# Reading a nanobody's interface with a RelE/ParE toxin, mutation by mutation

The starting design is a 121-residue nanobody set against a largely helical surface of its target, a type II toxin-antitoxin system RelE/ParE family toxin from Enterobacterales. Every structure and every change in binding here comes from computation rather than experiment.

Target: MKEQLDIEYTATAKNTLVEIIRHLKANNVPPMPVVGEIITAFEARVSQFSTGCQICPELLKLGCDKYRECNTVNGYRVIYSLEDSLITVHAFLAQKQDIQQILFNRLIAP

Starting nanobody: QVQLVESGGGLVQAGGSLRLSCAASGFTGRITALRWYRQAPGKEREWVAAIFFNLDFIYYADSVKGRFTISRDNAKNTVYLQMNSLKPEDTAVYYCNVPVITSSGGRASYWGQGTQVTVSA

A model of the two together, with the target as the first chain:
């Protein structure tokens, strides 16, 4: 039986969001409007169509098709996977961040 | 009808405590977060604290960190802001704000009417 879509966030996702907040504060940008937009846009998008976002191209080039990316209008990328109506968010990335480095460190290192 | 009702404001002396409530009702979509803002007379509205429900993440403005705490009662669809060690600088009208994902996947944002907090020296 298909339930309502559930969304969970990993510790890595939370840590990457904290780093975005720190960067915004360092540049005198109020972080809450930016964070609010990222979260609300992402959750709205996947609630509408959970597989509508592309498979992450950088990871697909490495042979990994488990991860999708949602690009927000304010230029952030939300990396997630979907299994059995559960969306798991793994990272929030700014435009310049190297996703391979972030996920490699978390998936390979303990 | 969508309603956000703040309560718990009042007059308190510096060093005192108040607990604000924001009760949400009449929503047909998914509530993604609840945010507390405040506005002192002649000043711009400023963010105070937020809870993001699915993220299970609470973030506080530096000016209130360590003194204010968000908690929630899911059964009542109510979020609380416990305000301790209040200072005259905390005097403001406090508002809650709720972003919602509608049943069609669209987005809306709702504001309460506000509750006055006055902290005397």
């Amino acid at each position: 039986m298909k339930e309502q879509l559930d969304i969970e966030y990993t510790a890595t996702a939370k840590n990457t969001l904290v780093e975005i907040i720190r960067h915004l504060k360092a540049n005198n940008v109020p972080p809450m409007p930016v964070v609010g937009e990222i979260i609300t846009a992402f959750e709205a998008r996947v609630s509408q169509f959970s597989t509508g976002c592309q498979i992450c191209p950088e990871l697909l080039k490495l042979g990994c098709d488990k991860y999708r990316e949602c690009n927000t209008v304010n230029g952030y990328r939300v990396i997630y996977s979907l299994e059995d109506s559960l969306i798991t968010v793994h990272a929030f990335l700014a435009q310049k961040q190297d996703i391979q480095q972030i996920l490699f460190n978390r998936l390979i290192a303990p | 009808q969508v309603q956000l009702v703040e309560s718990g404001g009042g007059l308190v002396q510096a060093g005192g405590s108040l607990r604000l409530s924001c009760a949400a009702s009449g929503f047909t979509g998914r509530i993604t977060a609840l945010r507390w803002y405040r506005q002192a007379p002649g000043k711009e509205r400023e963010w105070v604290a937020a809870i993001f429900f699915n993220l299970d993440f609470i973030y506080y403005a530096d000016s209130v960190k360590g003194r204010f705490t968000i908690s929630r009662d899911n059964a009542k669809n109510t979020v609380y802001l416990q305000m301790n060690s209040l200072k005259p600088e905390d005097t403001a009208v406090y508002y809650c704000n709720v972003p919602v994902i509608t049943s069609s996947g669209g987005r809306a944002s709702y504001w309460g009417q506000g509750t006055q907090v006055t902290v005397s020296a």

Numbering runs sequentially along each chain, without an antibody scheme. The nanobody's CDR2 lays F52, L55, F57 and Y59 across a hydrophobic patch that includes the target's L17, I21, M32, V35 and I39. Its CDR1 and CDR3 reach the helix carrying target E43 and A44. In the framework, W47 rests on target M32 and D62 forms a salt bridge with target K25.

## R30->K, L55->Y, D56->T and R107->K

What do these mutations do to binding? Predicted binding falls sharply, and the starting design stays.

Originally, R30 (CDR1) hydrogen-bonds to the target's L5 backbone, L55 (CDR2) lies against Y9, L17 and I39, its neighbour D56 grazes K14, and R107 (CDR3) pairs with E37. The variant has no reliable pose, so no single mutation can be blamed.

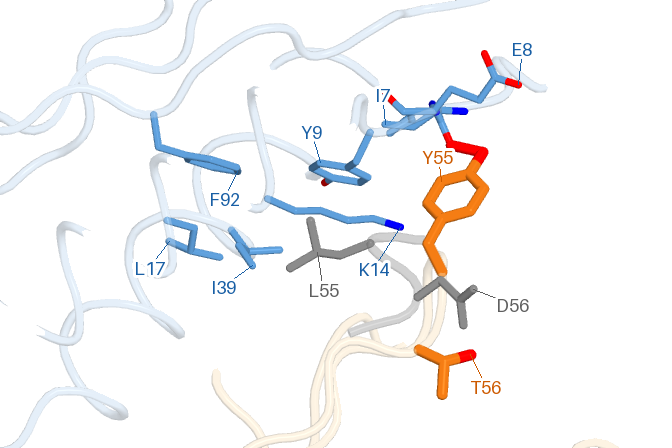
L55->Y and D56->T near target Y9, K14, L17 and I39, with old side chains gray, new ones orange and target residues blue. These views use one predicted model apiece and draw its polar contacts as dashes; some don't hold up in repeat predictions, and the text doesn't count them.

## R35->N and L55->F

Is this variant a better one to order? No, binding is expected to drop.

Position 35 (CDR1) has no steady contact either way. F55 keeps leucine's neighbours and adds target F92, but loses the backbone hydrogen bond to K14. A rigid ring may fit awkwardly here, though R35->N could also matter indirectly.

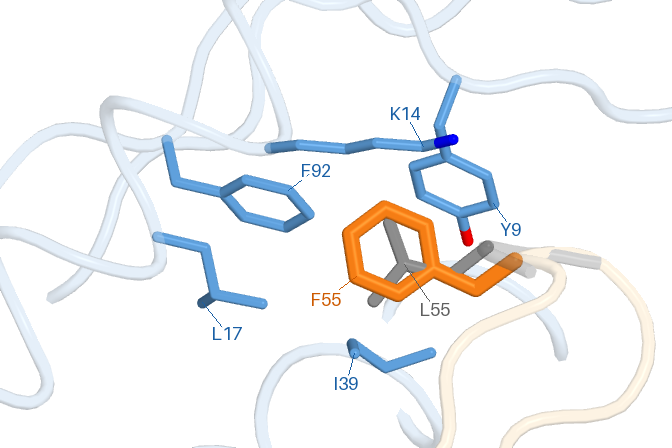
L55->F among target Y9, K14, L17, I39 and F92.

## P99->V and R107->I

How does this CDR3 pair compare with the starting design? It is predicted to bind better, and both mutations carry forward.

Position 99 only brushes target T40, before and after. I107 gives up arginine's salt bridge with target E37 but stays against A44, while the binder's T32 gains a hydrogen bond to E43. A compact hydrophobic side chain may suit alanine's small methyl group, though the two mutations cannot be separated.

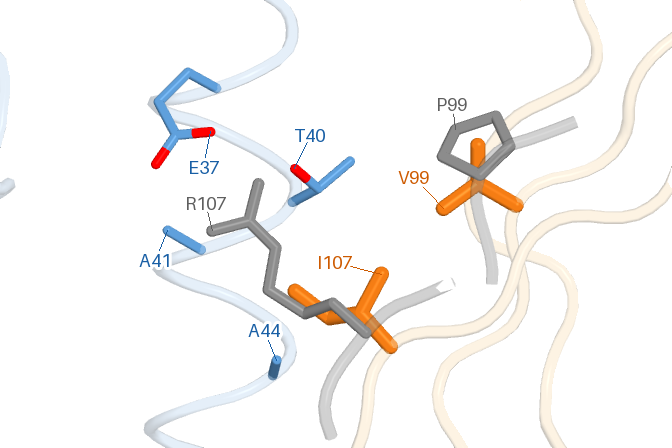
R107->I and P99->V beside target E37, T40, A41 and A44.

## T32->V, L55->I, I101->V and T102->D

What is the consequence for binding? It is enhanced in the prediction, and all four join the best design so far.

V32 (CDR1) trades a hydrogen bond to target E43 for packing against T40 and E43. I55 exchanges target I39 for F92 and makes the backbone hydrogen bond to K14, while the binder's F57 picks up L17. In CDR3, V101 stays on target A44 and D102 just reaches S47. Snugger aliphatic packing is a plausible, shared explanation.

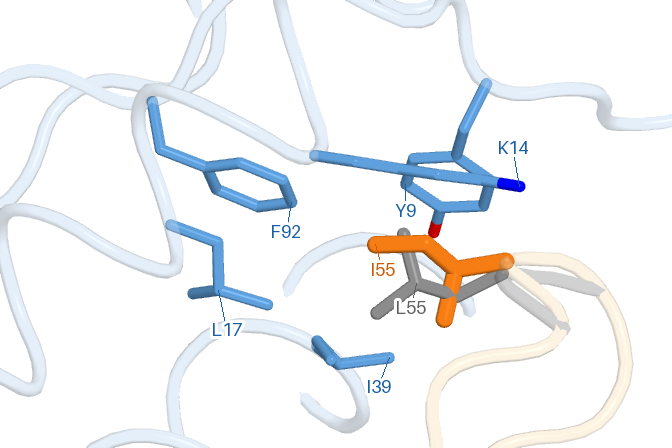
L55->I with target Y9, K14, L17, I39 and F92.

## R30->I, F52->I, D56->Y and G105->A

Would ordering this one buy stronger binding? No, it is predicted to be far worse.

The nanobody docks differently. I52 leaves the target's M32, V35, G36 and I39 for T40, E43 and A44. I30 lands on target M32, without arginine's hydrogen bonds to L5 and S47, while Y56 and A105 (CDR3) touch little. Removing both the ring and the polar anchor may unseat the original pose.

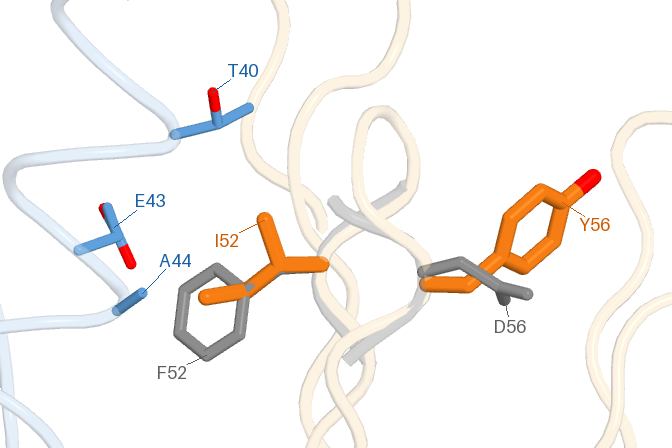
F52->I and D56->Y with target T40, E43 and A44, the earlier binder laid onto the variant's pose.

## Y59->F, V101->P, S103->Y and G105->A

How does this set measure up to the best design so far? It binds comparably in the model and is not adopted.

F59 keeps target I21 and M32 and swaps P31 for V35, suggesting tyrosine's hydroxyl is dispensable. In CDR3, P101 adds target S47, Y103 meets K2 and Q48, and A105 loses touch. Gains may offset losses, which include I55's backbone hydrogen bond.

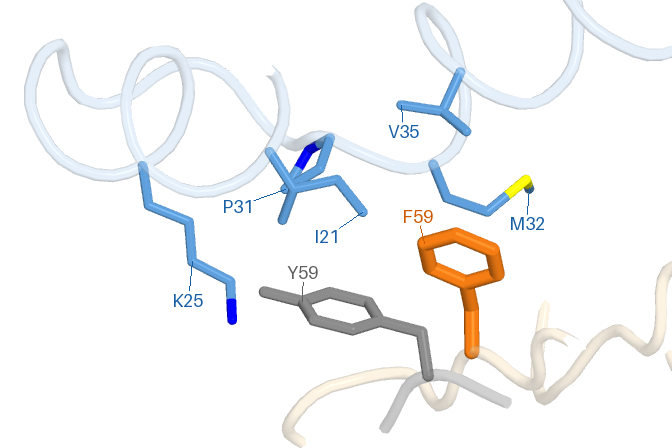
Y59->F near target I21, P31, M32 and V35.

## N54->K and G106->L

What effect does this pair have? Predicted binding is essentially unaltered, so neither is kept.

K54 (CDR2) stays on target Y9 and replaces asparagine's hydrogen bond to E43 with a salt bridge to D6, perhaps an even trade. Position 106 (CDR3) has no lasting contact either way.

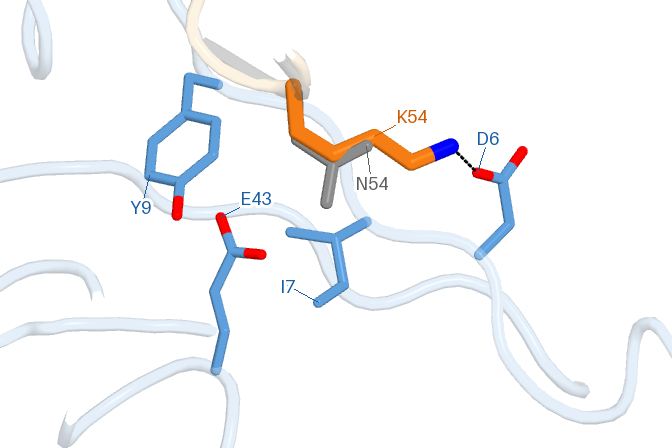
N54->K among target D6, I7, Y9 and E43.

## S104->G and A108->S

Should this variant be ordered instead? There is no reason to switch: expected binding is about the same.

Both CDR3 positions are peripheral. S104 skims target Q48, G104 skims K2 and Q48, and position 108 makes no steady contact, so there seems little to gain or lose.

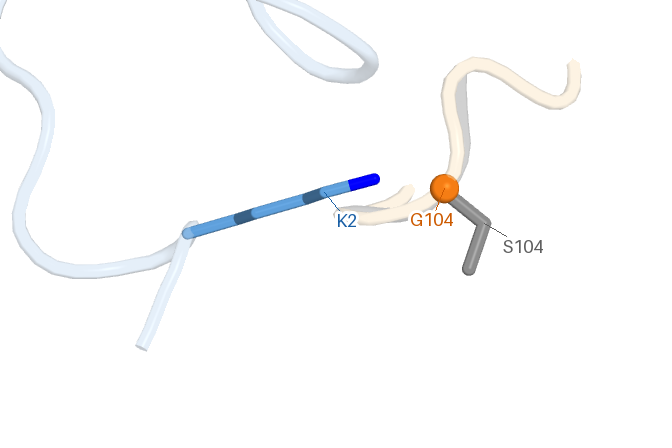
S104->G beside target K2.

## N54->K and A108->S

Where does this combination stand against the best design so far? It is modelled as comparable and is set aside.

This time K54 only leans on target Y9, with no salt bridge, and S108 again stays clear. Asparagine's hydrogen bond to target E43 therefore appears dispensable.

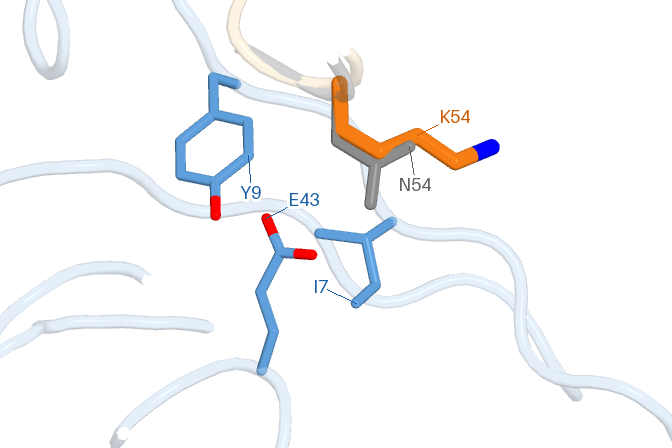
N54->K with target I7, Y9 and E43.

## R30->Y, F52->V, N54->I and G105->S

What happens to binding here? The prediction is a large reduction.

No dependable pose emerges. The mutations remove R30's hydrogen-bonding side chain, F52's ring and N54's amide, and add a side chain at the lightly touching G105. Valine probably cannot span the target's M32-to-I39 surface, but its part is not isolated.

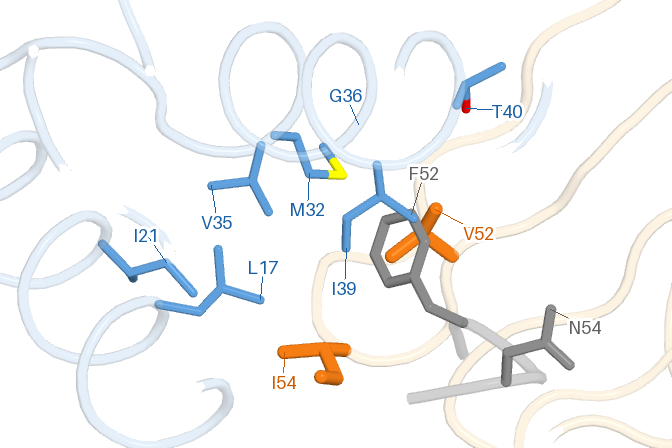
F52->V and N54->I near target M32, V35, G36 and I39.

## N54->R, I55->L, S103->G and S104->G

Is this one worth ordering for tighter binding? Not really; it is predicted to be about level and is not kept.

R54 lies along target I7 and Y9 and forms a salt bridge with E43. L55 reaches target L17 and I39 and keeps its backbone hydrogen bond, while the CDR3 glycines remain marginal. Elsewhere, R30 loses target L5 and F57 loses L17, possibly cancelling any gain.

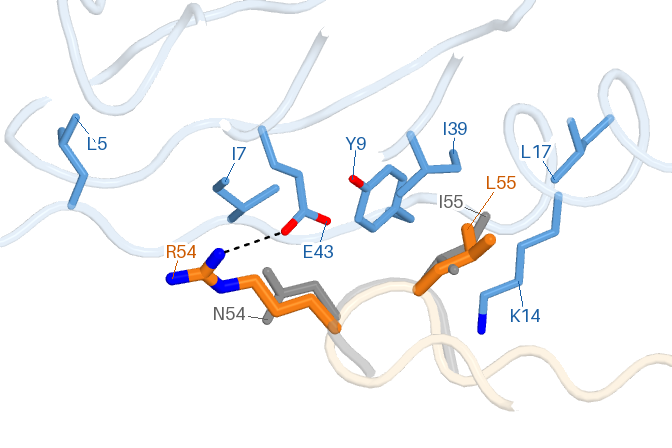
I55->L and N54->R with target I7, Y9, K14, L17, I39 and E43.

## V32->I and F57->L

How does this variant fare against the best design so far? It is computed to bind worse.

I32 touches the same target T40 and E43 as valine. But where F57 (CDR2) covers target L17, V18 and I21, leucine makes only glancing contact, and I55 loses its backbone hydrogen bond. The missing ring is the likelier cause.

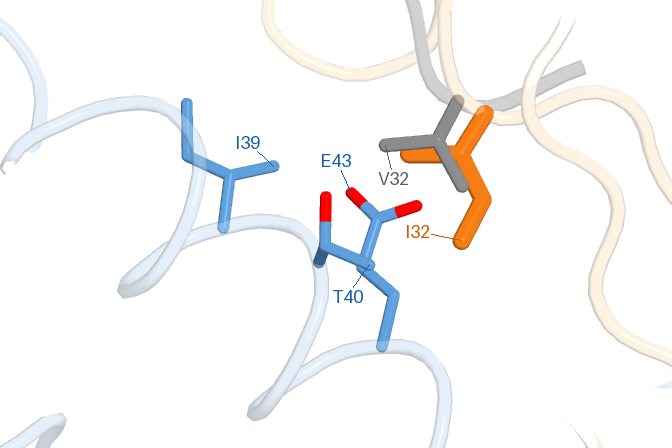
V32->I beside target I39, T40 and E43.

## I55->L and S104->Y

What do these two mean for binding? The model shows little change, so the best design so far stands.

L55 again favors target L17 and I39 over F92, keeping its hydrogen bond to K14. Y104 rests on target K2 without evident benefit. Leucine and isoleucine look close to interchangeable at 55.

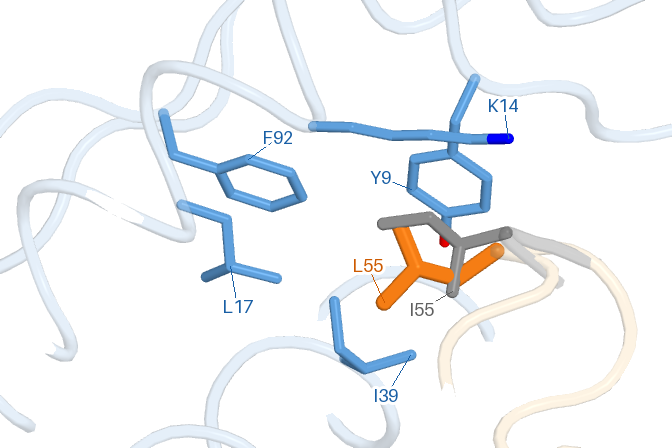
I55->L among target Y9, K14, L17, I39 and F92.

## F52->L and D56->Y

Would this pair make a better order? No, predicted binding drops.

L52 holds target I39 but lets go of M32, V35 and G36. Y56 loses aspartate's faint touch on target K14, and I55's backbone hydrogen bond disappears. Glycine leaves an open spot on a helix, and a flat ring probably covers G36 better than a branched chain.

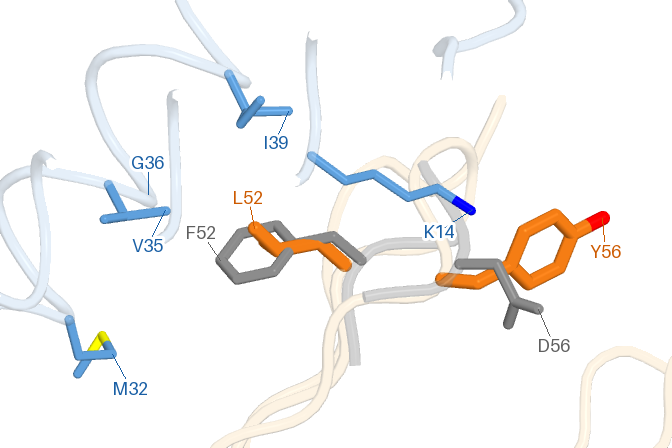
F52->L and D56->Y with target K14, M32, V35, G36 and I39.

## V32->L, Y59->R, D102->N and G105->F

How does this set compare with the best design so far? It is predicted to bind far worse.

The pose shifts. R59 retains target M32 but loses I21 and P31, L32 loses T40, and N102 and F105 merely graze Q48. A charged, flexible side chain likely suits the hydrophobic surface under position 59 poorly, though the other mutations may contribute.

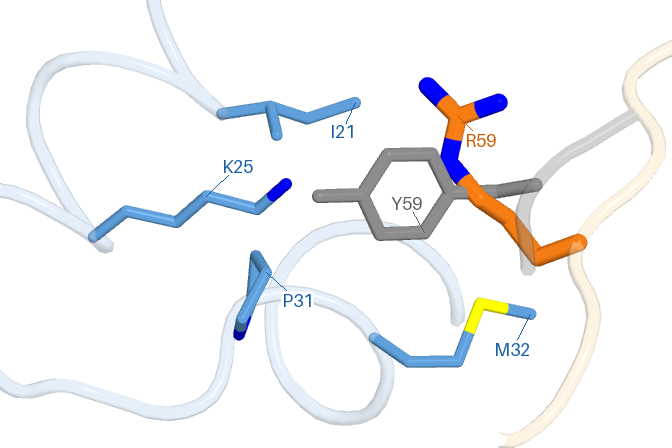
Y59->R near target I21, K25, P31 and M32.

## F52->D, N54->L, Y59->D and D102->E

What is the upshot for binding? It is greatly reduced in the prediction.

The model finds no convincing pose. L54 cannot hydrogen-bond to target E43 through its side chain, and E102 alters a marginal contact. More tellingly, aspartates replace two rings on the hydrophobic patch, where burying charge should be costly.

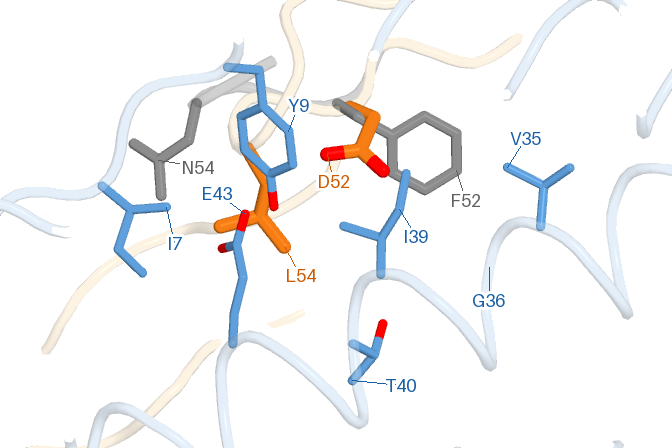
N54->L and F52->D near target Y9, G36, I39 and E43, the variant laid onto the earlier design's pose.

## F52->L and G105->Q

Does this variant merit an order? No, expected binding falls steeply.

L52 keeps target M32 and I39 but again misses V35 and G36, and Q105 has no steady partner. The binder's I55 loses its hydrogen bond and D62 its salt bridge. The lost ring probably contributes, though the contacts do not fully explain the size of the drop.

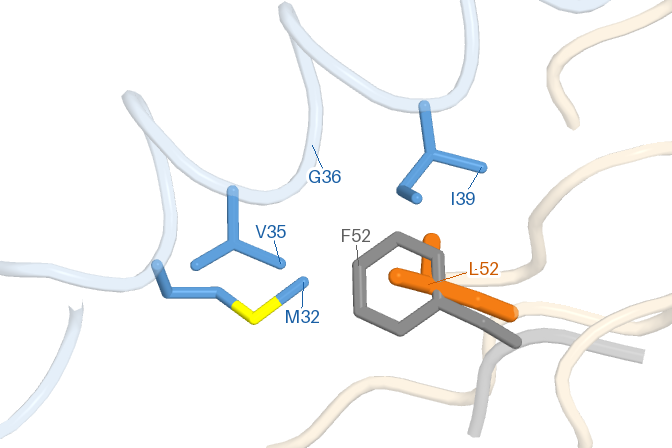
F52->L over target M32, V35, G36 and I39.

## I55->Y and G105->Y

How do two tyrosines compare with the best design so far? The variant is modelled to bind much worse.

The nanobody takes another pose. Y55 abandons target Y9, K14 and F92 for E37, and Y105 drifts from around A44 to brush K14 and V18. Every trial with a ring at 55 has lost ground, suggesting limited room there.

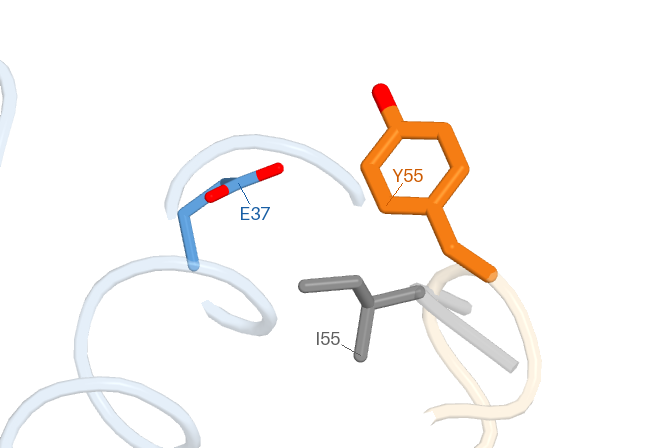
I55->Y beside target E37, the earlier binder laid onto the variant's pose.

## F52->L, I55->A, Y59->F and D102->V

What follows for binding? A large loss is predicted.

There is no trustworthy pose to inspect. Y59->F was tolerated earlier, and D102 only skims target S47. Suspicion falls on shrinking F52 and I55 together, which would thin the packing from target Y9 across to M32.

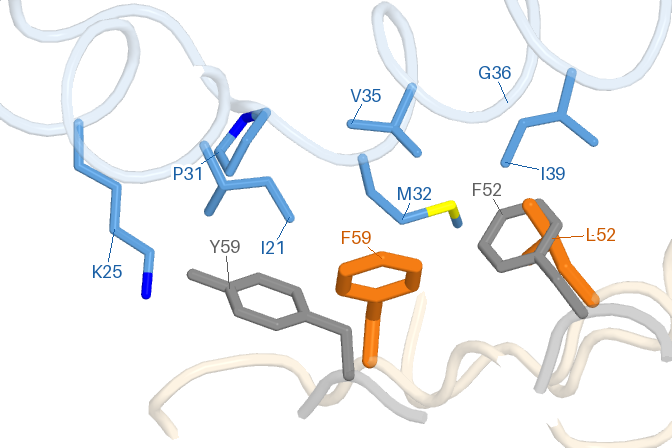
Y59->F and F52->L with target I21, P31, M32, V35, G36 and I39.

## The design that comes out on top

The overall best carries T32->V, L55->I, P99->V, I101->V, T102->D and R107->I. It is predicted to bind far better than the start, with a confidently modelled interface.

Final nanobody: QVQLVESGGGLVQAGGSLRLSCAASGFTGRIVALRWYRQAPGKEREWVAAIFFNIDFIYYADSVKGRFTISRDNAKNTVYLQMNSLKPEDTAVYYCNVVVVDSSGGIASYWGQGTQVTVSA

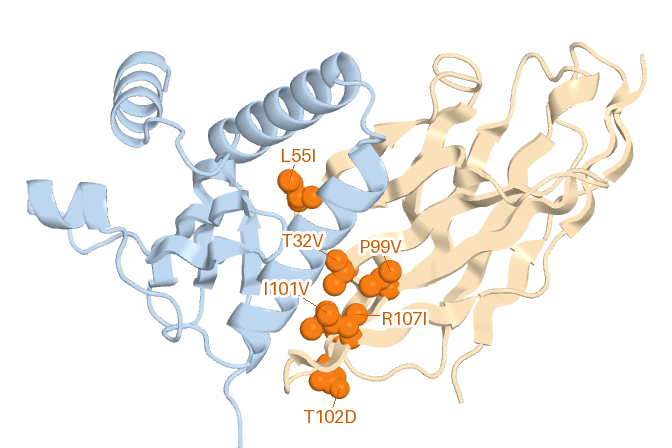
The whole final complex, with the target pale blue, the binder pale orange and side chains that differ from the start as orange spheres.

## What this target wants from a binder

The predictions favor a hydrophobic CDR2 with three rings: F52 over target M32, V35, G36 and I39, F57 on L17, V18 and I21, and tyrosine or phenylalanine at 59 on I21 and M32. Binder position 55 prefers isoleucine or leucine beside target Y9 and K14.

Around that core, they favor compact aliphatic side chains at binder positions 32, 101 and 107, facing target T40, E43 and A44. Binder R30, W47 and D62 are sensible to keep, though none was tested alone. Position 54 accepts asparagine, lysine or arginine, and 103, 104, 106 and 108 tolerate the changes tried.

The predictions argue against replacing the rings at 52 or 57, placing a ring at 55, or putting charge at 52 or 59. Large side chains at 105 also warrant caution, although they only appeared alongside other suspect mutations.